Sequence variants of a minibinder against a HEPN domain-containing protein

The starting design was a 65-residue minibinder whose two helices lay against a largely helical surface of its target, a HEPN domain-containing protein.

Target sequence: MRVEAERLLLQAQEDLASARVLFQGARFYAAAFFGQQTAEKALKALYIERFLKLPRTHDLIELAEALGAETGLLEQARLLTPDYLLTRYPDAAGTVPARLYRQDEARDRLEAAKEILQWVESQLQRD

Starting binder sequence: SREFKKIELKAERKFYANLLEIYNALGARIEAGEATEEEEAVYEQTGATLEESAGVIAQLERELS

Helix 1 supplied most of the contacts. Binder F4, I7 and A11 gathered around target V21, while binder F15, N18 and I22 lay against target F33 and its surroundings. Salt bridges joined binder K14 to target D15, and binder E12 and E52 to target R27. From helix 2, binder E39, T49 and V56 touched target P90, Y29 and R27, respectively. All structures, and the effect of every mutation, were inferred from computational predictions rather than measured.

1. The first variant combined Q45K and E52R in helix 2 and was expected to reduce affinity. Binder Q45 had only grazed target P97, whereas E52 had paired with target R27. The variant could not be placed reliably. Reversing a charge beside an arginine may have caused repulsion, but neither mutation was tested alone.

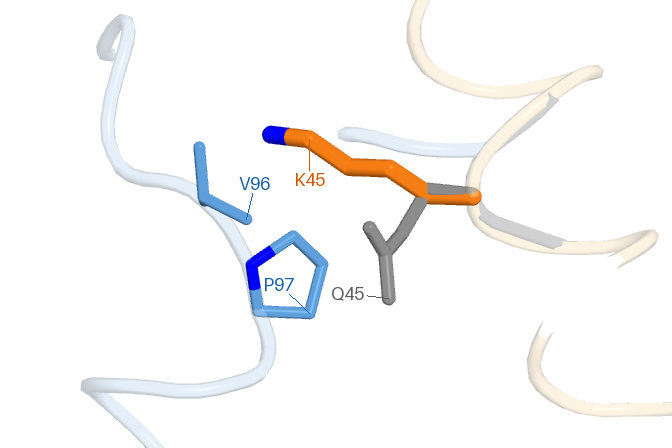
Binder Q45K overlaid on the earlier pose near target V96 and P97, with the old side chain gray, the new one orange and target residues blue. Dashes in these pictures mark polar contacts in a single prediction; the text goes by what most predictions agree on, which may be fewer bonds.

2. Together, A11G and N18K in helix 1 were expected to reduce affinity greatly. Binder A11 had rested against target S18, V21 and L22, and binder N18 against target F33. No dependable pose emerged. Glycine removes a packing methyl group and tends to loosen helices, while lysine adds length and charge; either could have contributed.

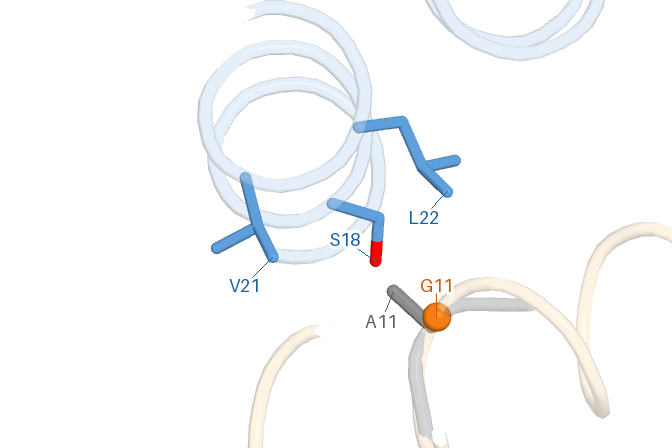
Binder A11G superimposed on the earlier pose, with target S18, V21 and L22.

3. With F15A, a large reduction in affinity was expected. The phenyl ring, midway along helix 1, had contacted target Y29, A30, F33 and F34, and without it the binding mode was uncertain. Alanine was probably much too short to cover this aromatic patch.

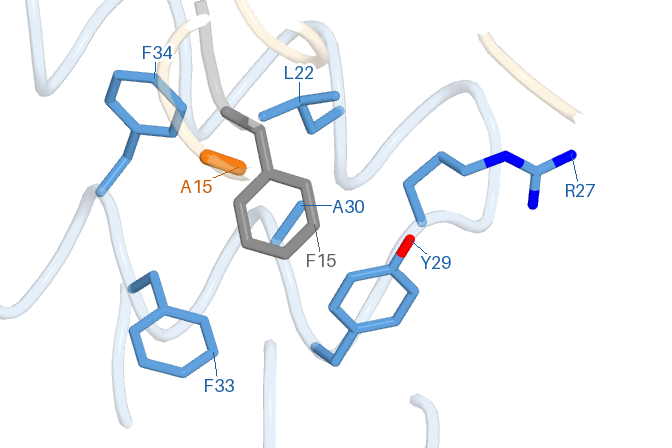
Binder F15A among target L22, R27, Y29, A30, F33 and F34.

4. A11M lengthened a helix 1 side chain and was expected to reduce affinity sharply. Alanine had reached target S18, V21 and L22 with just a methyl group, suggesting that the helices approached closely. Methionine probably lacked room, although there was no trustworthy structure to confirm a clash.

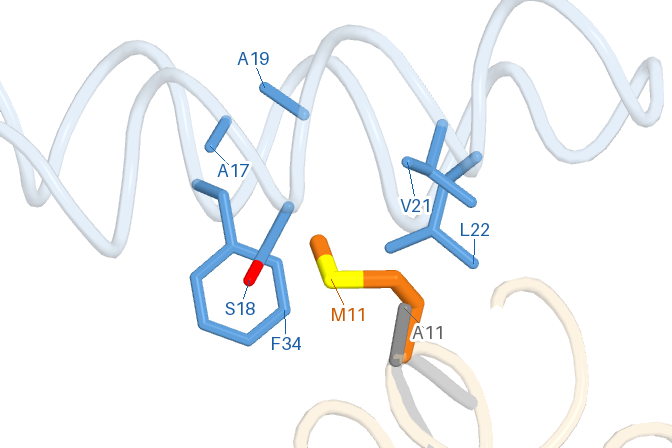
Binder A11M overlaid on the earlier pose, with target A17, S18, A19, V21, L22 and F34.

5. The helix 1 mutation E12Q was expected to reduce affinity substantially. Glutamate had lain against target L22 and formed a salt bridge with target R27; the glutamine variant had no well-defined placement. Because the two side chains are similar in size, loss of the charge was the likeliest cause.

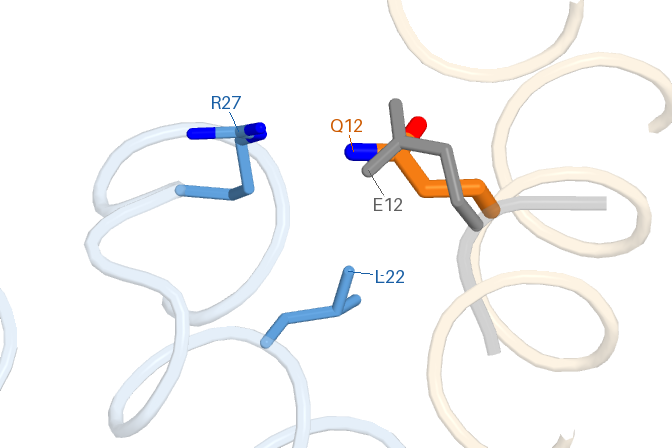
Binder E12Q beside target L22 and R27.

6. Pairing A11L with F15M in helix 1 brought a steep reduction in expected affinity. The original residues had covered the target's V21 and F33 patches, respectively, and the new contacts could not be assigned. Leucine may have crowded the first site, and flexible methionine may have replaced the flat ring poorly at the second, but their effects were not separable.

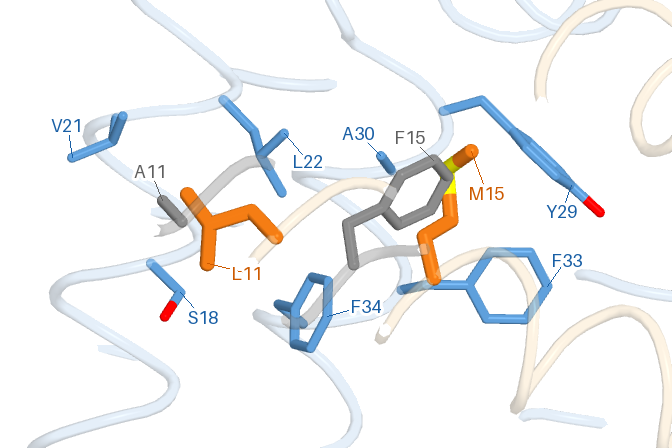
Binder A11L and F15M with target S18, V21, L22, Y29, A30, F33 and F34.

7. V56E, in helix 2, was expected to reduce affinity. Valine had leaned against target R27, and the variant's pose was unresolved. An acid near an arginine does not guarantee a salt bridge, and here the nonpolar contact may have been more useful than added charge.

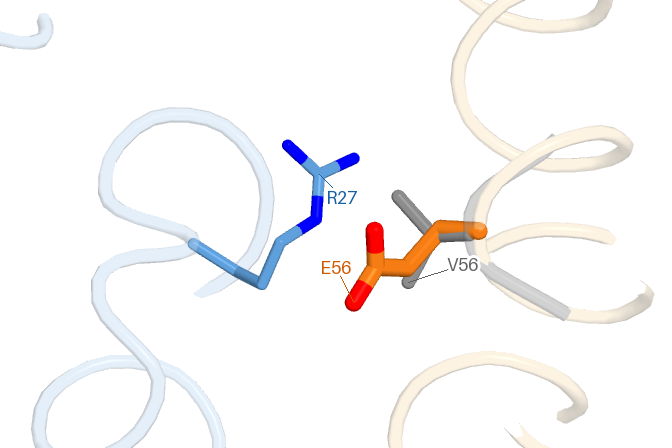
Binder V56E superimposed on the earlier pose, next to target R27.

8. For S53M, also in helix 2, the expectation was a marked reduction in affinity. Serine had only brushed target R27, so there was little direct contact to lose. The longer methionine might have crowded that arginine, but the complex was too uncertain to tell.

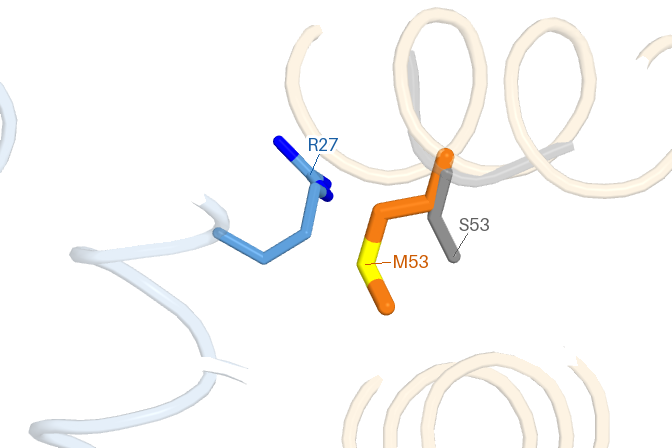
Binder S53M and target R27, overlaid in the earlier pose.

9. T46L placed a larger, nonpolar side chain in helix 2 and was expected to reduce affinity strongly. Threonine had made no consistent contact with the target, and the variant yielded no reliable arrangement, so the contacts did not explain the result. The starting sequence remained the working design.

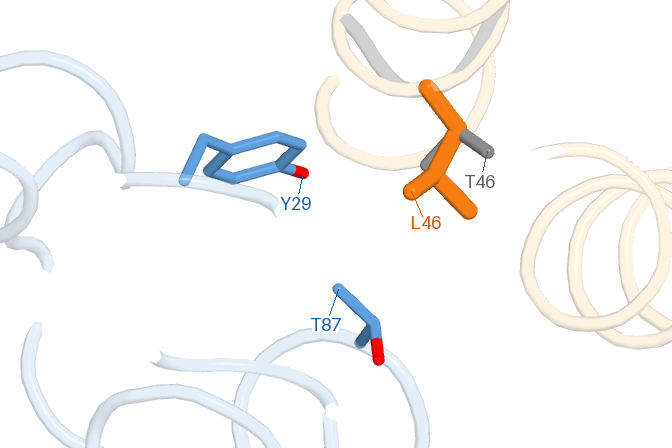
Binder T46L laid over the earlier pose, near target Y29 and T87.

10. E12Y, in helix 1, was expected to enhance affinity greatly, and the variant became the working design. Tyrosine gave up the salt bridge but kept the contact with target L22 and also packed against target R27 and A30. As the binder shifted, its E8 formed a salt bridge with target R27 and its E52 lost one. Broader packing and a replacement charge partner plausibly explained why tyrosine fared so differently from glutamine, which was also neutral.

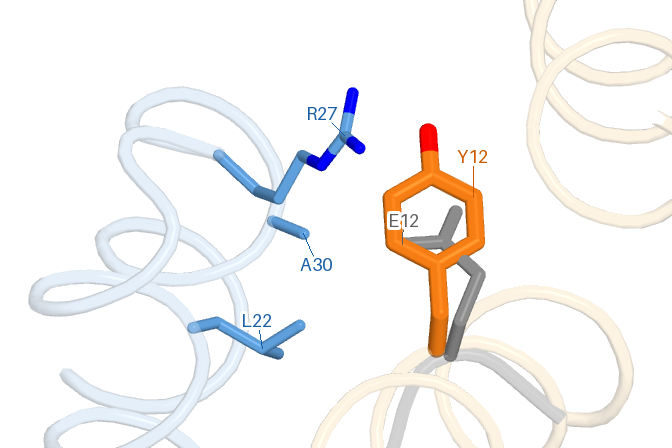
Binder E12Y with target L22, R27 and A30.

11. Adding K14W and N18Q to helix 1 of the new working design was expected to reduce affinity severely. Binder K14 had paired with target D15 and lain against target F34, while binder N18 had touched target F33. No credible pose was obtained. Trading the charge for a bulky ring was a possible cause, though the glutamine could also have mattered.

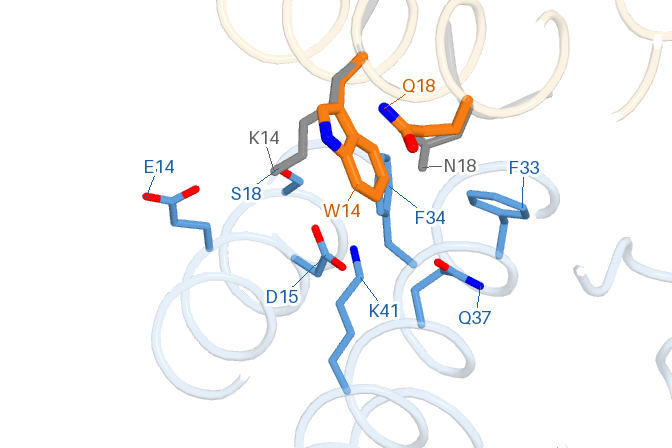
Binder K14W and N18Q overlaid on the earlier pose, with target E14, D15, S18, F33, F34, Q37 and K41.

12. A variant carrying F15Y in helix 1 and E34R in the connecting loop had greatly reduced expected affinity. Binder F15 had occupied the target's aromatic patch, whereas binder E34 had no persistent target contact. The new placement was doubtful. An added hydroxyl may have fitted poorly in the nonpolar site, but an effect of the loop's charge reversal could not be excluded.

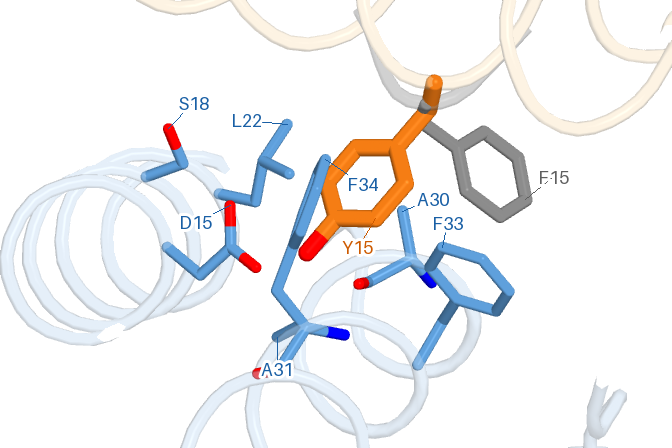
Binder F15Y superimposed on the earlier pose, with target D15, S18, L22, A30, A31, F33 and F34.

13. From E8I, in helix 1, a large reduction in affinity was expected. Isoleucine exchanged the salt bridge to target R27 for packing against target V21 and G25. The binder moved, and its F4 lost contact with those same residues. The new packing thus seemed merely to displace existing packing, at the cost of a charge pair.

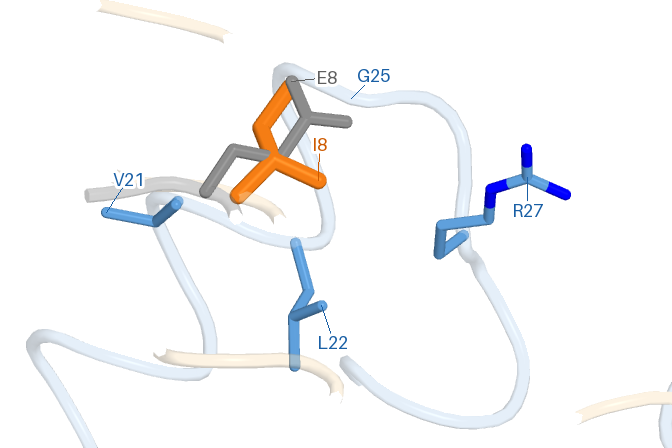
Binder E8I near target V21, L22, G25 and R27.

14. K14R in helix 1 and V42H in helix 2 were jointly expected to enhance affinity, and both entered the working design. Arginine kept lysine's contacts with target D15 and F34, and added packing and a salt bridge with target E14 and a hydrogen bond to target S18, although it approached the like-charged target K41. Binder position 42 lost its contact with target L85 without a steady replacement, while binder E52 paired with target R99. Arginine's broad guanidinium group appeared suited to the acidic patch, but its contribution was not isolated.

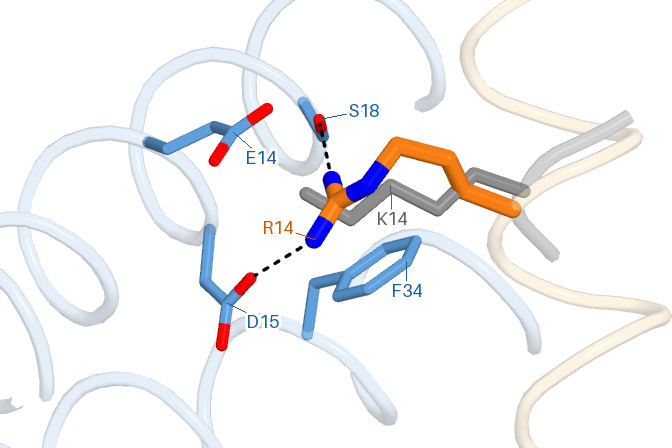
Binder K14R with target E14, D15, S18 and F34.

15. I7Q, in helix 1, was expected to enhance affinity and was carried forward. Isoleucine had packed against target V21, which glutamine scarcely reached. Elsewhere, binder E37 and E38 gained contact with target L85, binder A41 met target Y84, and binder R14 was no longer close to target K41. Easing one contact may have let helix 2 settle against the target's loop.

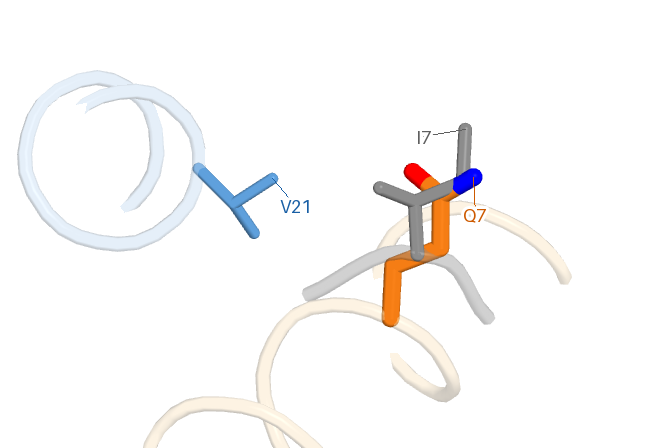
Binder I7Q beside target V21.

16. The helix 1 mutation L19W was expected to reduce affinity greatly. Leucine had rested on target F33, whereas tryptophan reached target Y29 and T87 in a shifted pose. Binder Q7 gained packing with target V21, but binder I22, E37 and E38 lost their respective contacts with target F33, L85 and Y84. The large ring probably found room only by disturbing the wider fit.

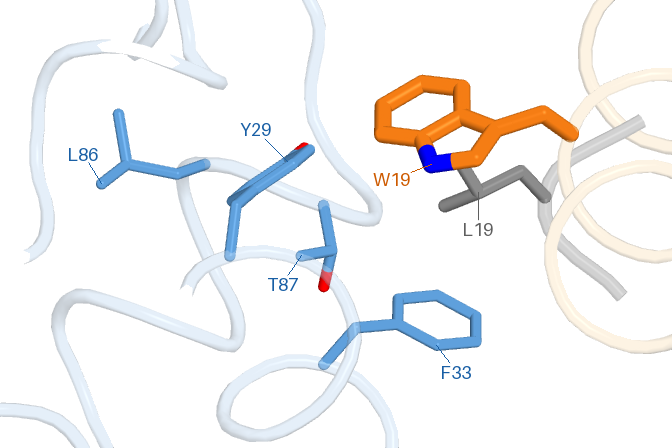
Binder L19W with target Y29, F33, L86 and T87.

The best design overall was variant 15, which carried I7Q, E12Y, K14R and V42H. Its interface was predicted with confidence, and its expected affinity was greatly enhanced over that of the starting design.

Final binder sequence: SREFKKQELKAYRRFYANLLEIYNALGARIEAGEATEEEEAHYEQTGATLEESAGVIAQLERELS

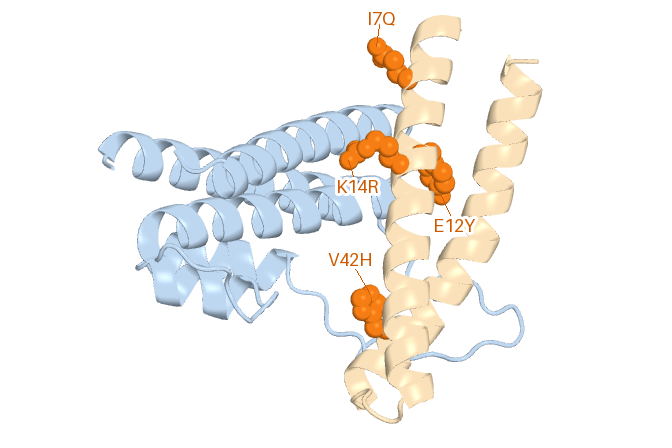
The whole final complex, with the target pale blue, the binder pale orange and side chains that differ from the start as orange spheres.

For this target, the predictions favored an interface carried by helix 1. They preferred phenylalanine at binder position 15 against target Y29, A30, F33 and F34, with the moderate bulk of leucine at 19 and a small alanine at 11. Around target R27, they favored tyrosine at binder position 12, an acid at 8 and nonpolar valine at 56. A positive side chain at binder position 14 appeared to suit target E14 and D15, and polar glutamine was preferred to isoleucine at 7. Helix 2 supported the final model along the target's loop, where binder H42 and Q45 formed hydrogen bonds with target Y84, and binder E44 paired with target R88.

The predictions disfavored the bulkier replacements tried at binder positions 11, 19, 46 and 53, removal of the ring at 15, and loss of an acid facing target R27 without compensating contacts. Added hydrophobic surface was favored only where the surrounding interface seemed able to accommodate it.